# A nanobody against a thioredoxin domain-containing protein

The target was a thioredoxin domain-containing protein from Hymenolepididae.

Target sequence: MSVMLLRKVISLASRVPASAPQNAISFSVANFAKRTGIVHVQNYKEFKEICIDNEAPVIADFFASWCKPCAELSRRFDFLMEKYEDKVCLAKVDIDKVDEIISEYEILATPTVIAIKNGKEVSRFTGLKESEVIEKFIKEHTN

Starting nanobody, numbered sequentially along the chain: QVQLVESGGGLVQPGRSLRLSCAASGYSGGFIYLAWYRQAPGKQRELVASIFGGDLASYADSVKGRFTISRDNGKNTVYLQMNSLKPEDTAVYYCNVANGDYWGQGTQVTVSS

Computed backbone of the complex, before any changes:
Amino acid sequence: MSVMLLRKVISLASRVPASAPQNAISFSVANFAKRTGIVHVQNYKEFKEICIDNEAPVIADFFASWCKPCAELSRRFDFLMEKYEDKVCLAKVDIDKVDEIISEYEILATPTVIAIKNGKEVSRFTGLKESEVIEKFIKEHTN
Amino acid sequence: QVQLVESGGGLVQPGRSLRLSCAASGYSGGFIYLAWYRQAPGKQRELVASIFGGDLASYADSVKGRFTISRDNGKNTVYLQMNSLKPEDTAVYYCNVANGDYWGQGTQVTVSS
């Protein structure tokens, strides 16, 4: 049996406590309760899991496909996240897919970027910003 | 500063069409909520049409089927296509963005024979 098949069986069996070898893979496996890096949010359930129930700091980038400055902001975030992807979650949230969240957070314009910690909004900005302003925002919310 | 500029108003005969435009400047982004309001002489300002997000439009009953709101995602501009105009459509039309925070100066529409 190949190593790939064995890893898939072990991954499925990780839903059964106590039988998986735990020490060999801890350095590479993402923690389900603490998610960092860039994540695309497709619906409310994912928003709750990634942005609300996440133990890591979250920066939620609310964008729309029809919003030209949103694409530019996303590119600047992607570049900057190379330095912070192990420290903070950047959640990319399409406003046309998450109507109830738009109302709850009173998002009136795109792009809107919200810092979330322990399930609570702690800061926000709207509109396209220079990379220096964006990086300052990331740094302020990675601790 | 956000500035809104309405255009496209004028004097037209009943049954004709006009297309209103509202150009937003001074904001590096897209507004999620855009609306057209109107105010006839001696009346309160009333909502005519709104668009939420990319394509979720809503209309006052008095204009349903005659008016169409739309937006140009590349130009940060909202439009109101007004077909089959009636004398009761005579009003100053106002553009509104960000749910009441920003307003234009208005454009006059007069429908008269």

All structures and binding effects described here came from computation, and none was measured.

## Around the target's Trp66

As for trial 1, G53L, the binder ended up binding better in the prediction. Gly53, in its CDR2 loop, had only grazed the target's Trp66, Ile95 and Asp96. Leucine settled against Trp66, Ile95 and Ile102, probably burying greasy surface that glycine left uncovered. This became the parent sequence.

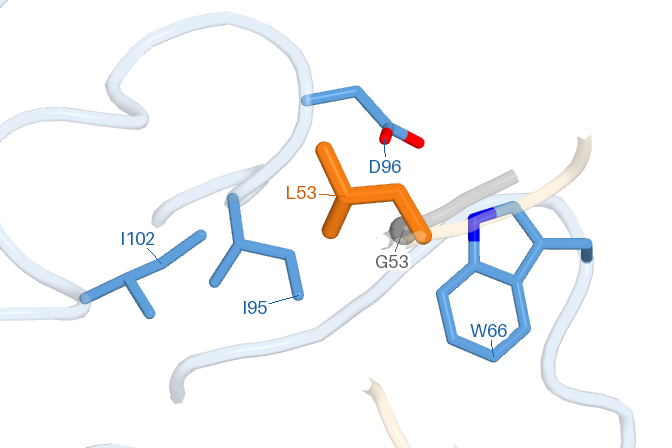
G53L beside the target's Trp66, Ile95, Asp96 and Ile102, with the old side chain gray, the new one orange and target residues blue. The close-ups each come from a single predicted structure, whose polar contacts are dashed; the discussion ignores those that don't recur across predictions.

For the G30I variant in trial 2, the modelled interface bound better. In CDR1, isoleucine kept glycine's backbone-to-backbone hydrogen bond with the target's Thr110 and added packing against Trp66, Cys67 and Pro69. That hydrophobic contact apparently outweighed the hydrogen bonds that the binder's Tyr27 and Ser28 lost as the pose shifted. G30I joined the parent sequence.

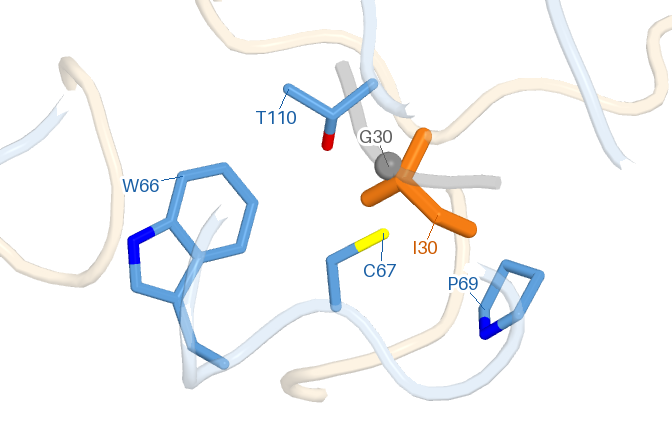
G30I with the target's Trp66, Cys67, Pro69 and Thr110.

## CDR1 and CDR2 across the hydrophobic surface

Bottom line on trial 3, I32V: poorer predicted binding. Valine, a carbon smaller, preserved CDR1's backbone hydrogen bond to the target's Leu108 and its packing on Leu108 and Ala109. It no longer reached Trp66, Ile102 or Ile107, which probably explained the cost in this setting. Ile32 stayed.

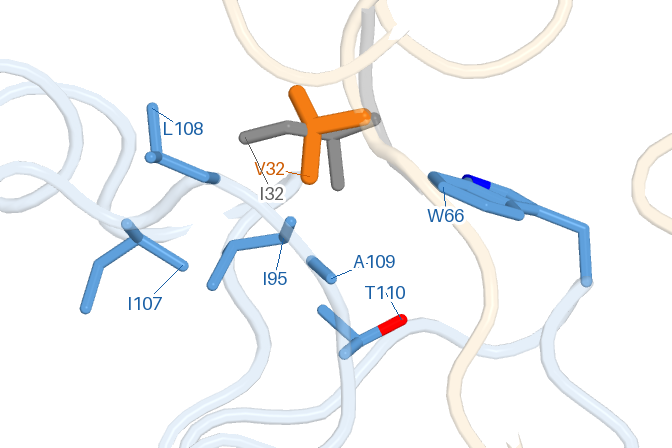
I32V, with the old binder overlaid on the new pose, near the target's Ile107, Leu108 and Ala109.

As for trial 4, G54K, the binder was predicted to bind about as well as before. Lysine lay against the target's Trp66, which glycine had only brushed, but the binder's framework residue Asn73 lost its contact with that tryptophan. The changes may have cancelled, and the parent sequence stood.

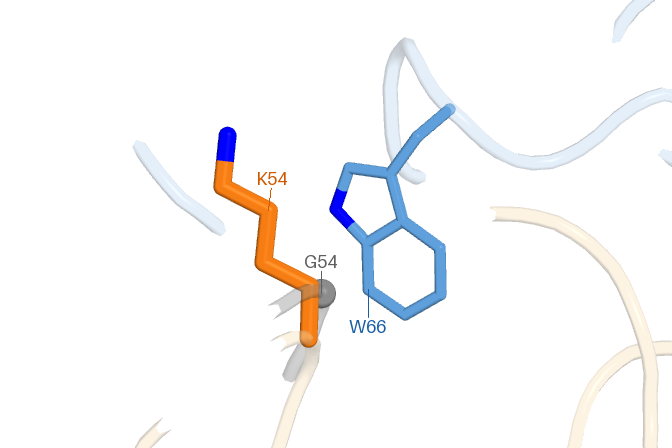
G54K next to the target's Trp66.

For the L53F variant in trial 5, the computed interface bound worse. Phenylalanine kept leucine's contacts with the target's Trp66 and Ile95 and reached Ile102, but the binder's Tyr27 and Asn73 lost packing. The rigid ring may have fitted less comfortably, and leucine remained.

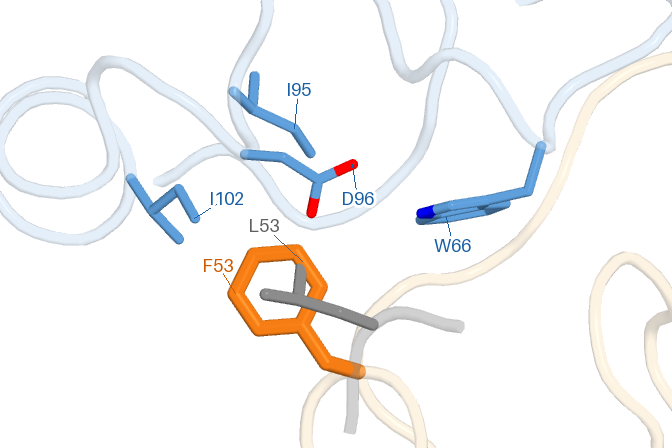
L53F among the target's Trp66, Ile95, Asp96 and Ile102.

Bottom line on trial 6, G29S/I30G/F31I/L53A: far poorer predicted binding. The variant could not be placed reliably on the target, so its contacts were unknown. Removing the binder's Ile30 and Leu53, both helpful earlier, was a plausible cause, though the replacements could not be judged separately. None was kept.

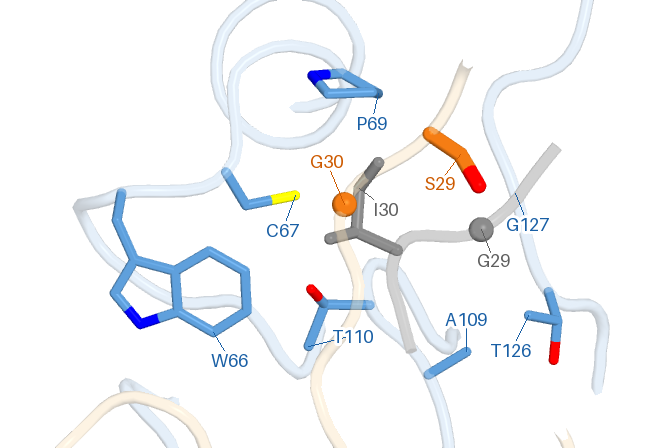
I30G and G29S with target residues including Trp66, Pro69 and Thr110.

As for trial 7, S28T/G29A/F52W/L53P, the binder ended up with weaker predicted binding. Its Thr28 exchanged serine's hydrogen bond to the target's Thr126 for bonds and packing with Leu128, while Ala29 added little. In CDR2, Trp52 found no lasting contact, and Pro53 held the target's Trp66 but lost Ile95. The binder's Tyr27 also lost its packing, so no single cause emerged, and the set was dropped.

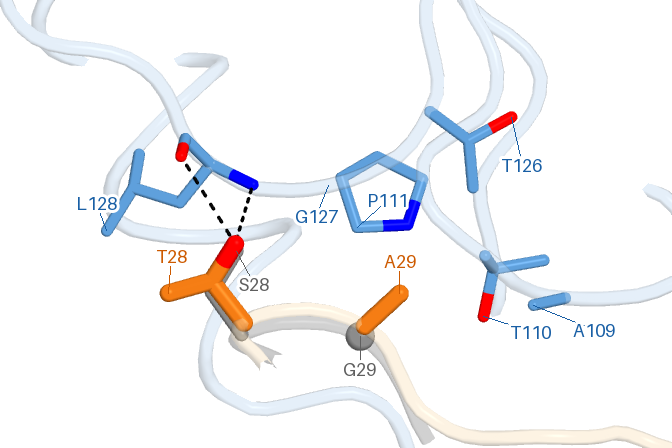
S28T and G29A, with the old binder overlaid on the new pose, near the target's Thr126, Gly127 and Leu128.

For the G29I/F31T/G54H/A98Q variant in trial 8, the interface was expected to bind far worse. The binder's Ile29 gained packing on the target's Ala109 and Thr126, His54 on Trp66, and Gln98, in CDR3, on Leu108. However, the binder's Tyr27 and Asn73 lost theirs, and Thr31, like phenylalanine, made only glancing contact. These exchanges did not readily explain so large a drop, and the parent sequence stood.

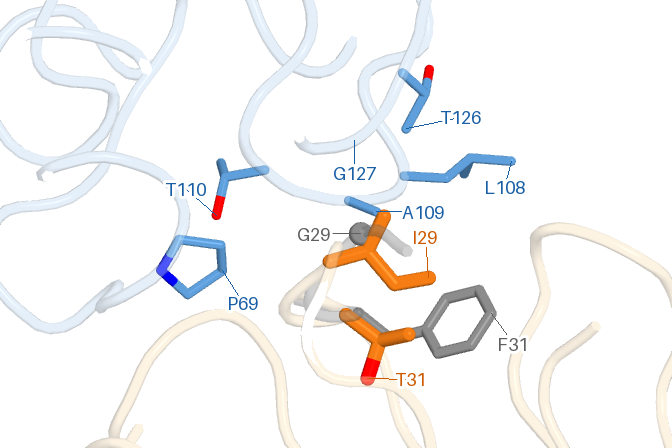
G29I and F31T near the target's Leu108, Ala109 and Thr126.

Bottom line on trial 9, F31I: poorer modelled binding. Both side chains merely skimmed the target's Leu108 and Ala109, so the contacts said little about why. Perhaps the ring supported CDR1's shape. Phe31 stayed.

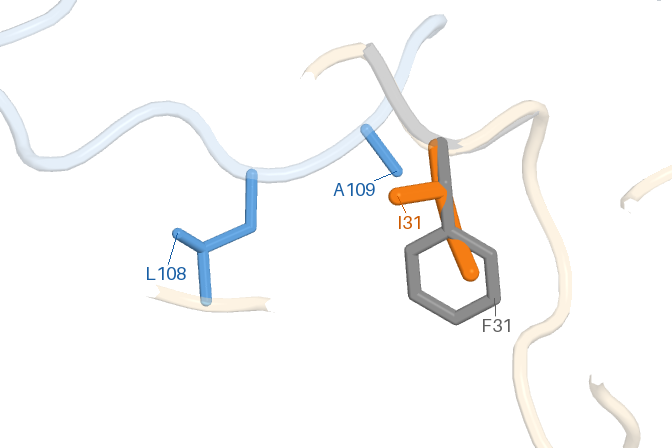
F31I beside the target's Leu108 and Ala109.

As for trial 10, Y27T/I30D/L53E/D101G, the binder fared far worse in the prediction, with no dependable pose. Acidic side chains replaced its Ile30 and Leu53, both of which had rested on the target's Trp66. Burying charge against nonpolar surface is costly and may have contributed, although the other replacements could also have mattered. The variant was discarded.

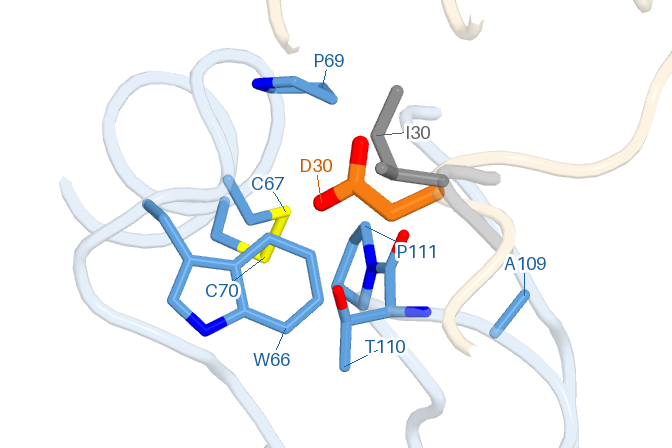
I30D, with the variant overlaid on the earlier design's pose, near the target's Trp66, Cys67 and Pro69.

For the I32F variant in trial 11, the predicted interface bound worse. The ring kept the backbone bond to the target's Leu108 and reached Ile95 and Thr110, but gave up Trp66 and Ile102. The pose shifted, and the binder's Ile30 came away from the target's Pro69, suggesting too much bulk at position 32. Isoleucine remained.

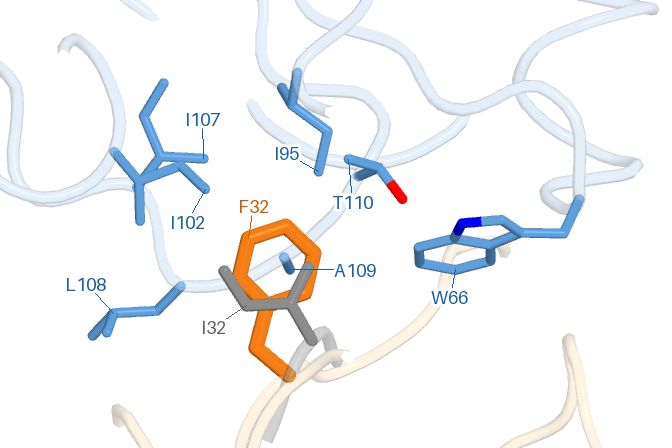
I32F among target residues including Ile95, Ile107, Leu108 and Thr110.

## CDR1 from the target's Pro69 to Leu128

Bottom line on trial 12, Y27R/S28L/I30L/F52H: far poorer computed binding. The replacements altered binder residues that had met the target's Ala109, Thr126 and the patch around Trp66. Without a trustworthy pose, none could be singled out, and none was kept.

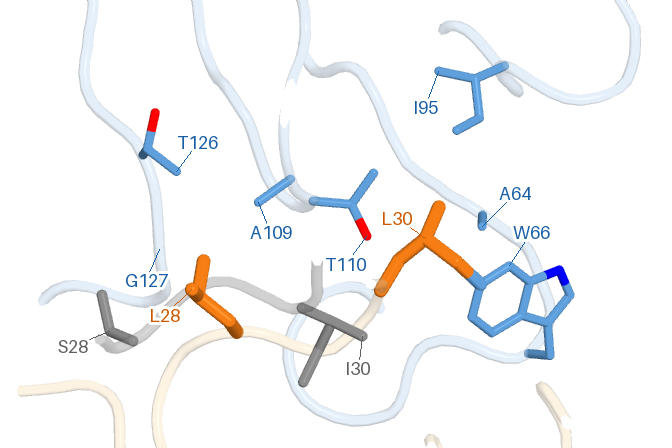
I30L and S28L with target residues including Trp66, Thr110 and Thr126.

As for trial 13, Y27N/S28T/G29F/G54K, the binder ended up with better predicted binding. Its Asn27 gave up tyrosine's packing on the target's Ala109 and Thr126, while Phe29 took over on Ala109. The binder's Thr28 lay against the target's Gly127 and Leu128, with a backbone hydrogen bond to the latter, and Lys54 met Trp66. Since G54K alone had changed little, the rearranged CDR1 probably contributed, though no individual replacement could be credited. The whole set entered the parent sequence.

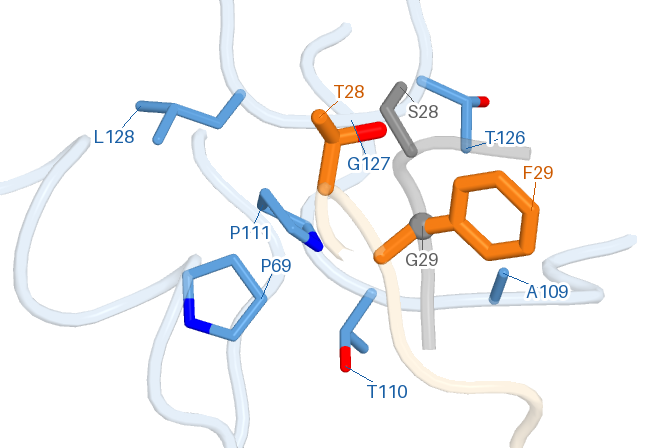
S28T and G29F along the target's Ala109, Gly127 and Leu128.

For the F31I variant in trial 14, now on the new parent sequence, the modelled interface bound worse. Contact with the target's Leu108 and Ala109 was again faint with either side chain, consistent with an indirect role for the ring. Phe31 was retained.

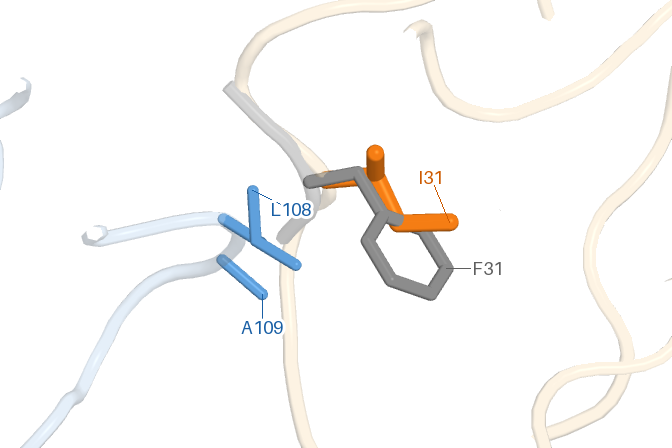
F31I, with the old binder overlaid on the new pose, beside the target's Leu108 and Ala109.

## The target's Trp66, Ile102 and Leu108

Bottom line on trial 15, I30T/F31W/L53I/K54I: far poorer predicted binding. The binder's Trp31 gained packing on the target's Leu108 and Ala109, and Ile54 kept Trp66. But Thr30 lost the target's Cys67 and Pro69, and the binder's Ile53 traded Trp66 and Ile95 for Ile102. Those losses plausibly outweighed the gains, and the set was dropped.

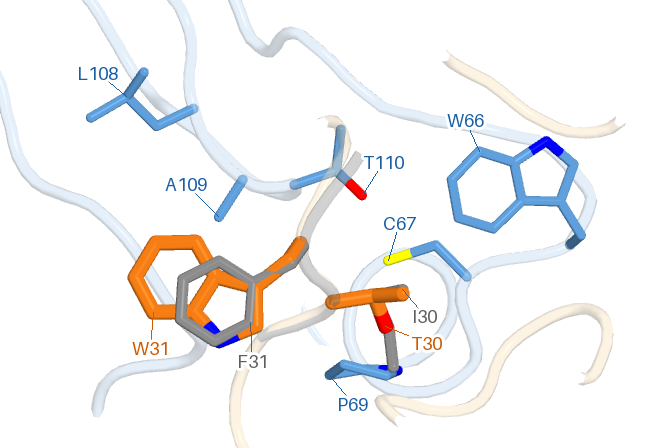
I30T and F31W near the target's Trp66, Cys67, Pro69 and Leu108.

As for trial 16, I32V, the binder was expected to bind about as well as before. Unlike in trial 3, valine matched isoleucine's packing on the target's Ile102, Ile107, Leu108 and Ala109, and the backbone bond held. The cost of a smaller side chain thus seemed to depend on its surroundings. The parent sequence kept Ile32.

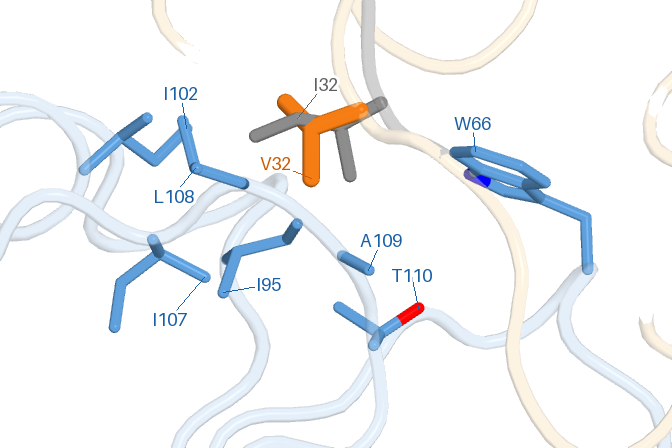
I32V among the target's Ile102, Ile107, Leu108 and Ala109.

For the N27Y/F29Y/I32V/L53Y variant in trial 17, the computed interface bound far worse. The binder's Tyr27 found no stable contact, while Tyr29 extended to the target's Thr126 and Gly127. The binder's Tyr53 hydrogen-bonded to the target's Ile95 and Asp96 but left Trp66, and Val32 lost Ile102 and Ile107. The new polar contacts apparently could not make up for the lost packing, and nothing was carried forward.

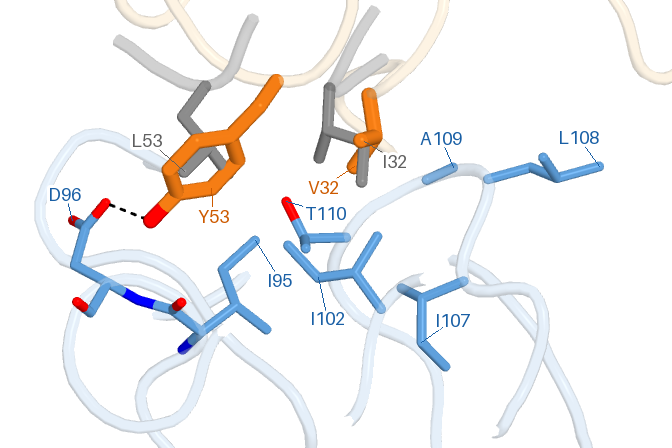
I32V and L53Y with the target's Ile95, Asp96, Ile102 and Ile107.

Bottom line on trial 18, Y33A: predicted binding essentially unaffected. Neither side chain at this CDR1 position engaged the target consistently, which probably explained the tolerance. The parent sequence was unchanged.

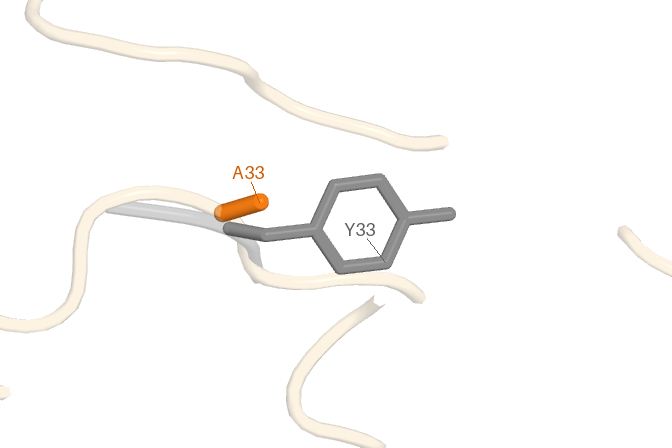
Y33A, with no target residue near enough to be drawn.

## The interface as a whole

The best design came from trial 13 and carried Y27N/S28T/G29F/G30I/G53L/G54K. Its interface was modelled with confidence, and it was predicted to bind far better than the starting nanobody.

Final sequence: QVQLVESGGGLVQPGRSLRLSCAASGNTFIFIYLAWYRQAPGKQRELVASIFLKDLASYADSVKGRFTISRDNGKNTVYLQMNSLKPEDTAVYYCNVANGDYWGQGTQVTVSS

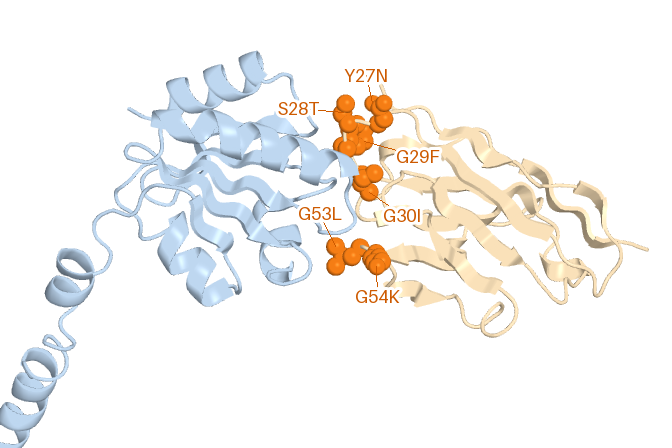
The whole final complex, with the target pale blue, the binder pale orange and side chains that differ from the start as orange spheres.

The predictions favored medium-sized aliphatic side chains on the target's hydrophobic surface. The binder's Ile30 covered the target's Trp66, Cys67 and Pro69, and Leu53 covered Trp66 and Ile95; each had helped on its own. The binder's Ile32 spanned the target's Ile102 and Ile107 through Ala109, with valine tolerated in only one setting.

Backbone hydrogen bonds tied binder positions 28, 30 and 32 to the target's Leu128, Thr110 and Leu108, respectively. The binder's Thr28 and Phe29 were favored as part of a group, and Phe31 was preferred to isoleucine despite little direct contact. Its Phe52 rested on the target's Ile102, and its Lys54 and framework Arg71 on Trp66.

The predictions argued against phenylalanine at binder positions 32 and 53. Small, polar or acidic residues at 30 and 53 also looked unfavorable, though apart from the original glycines, that evidence came from combined replacements. Extra contacts alone were a poor guide, and the favored designs preserved the close hydrophobic fit around the target's Trp66.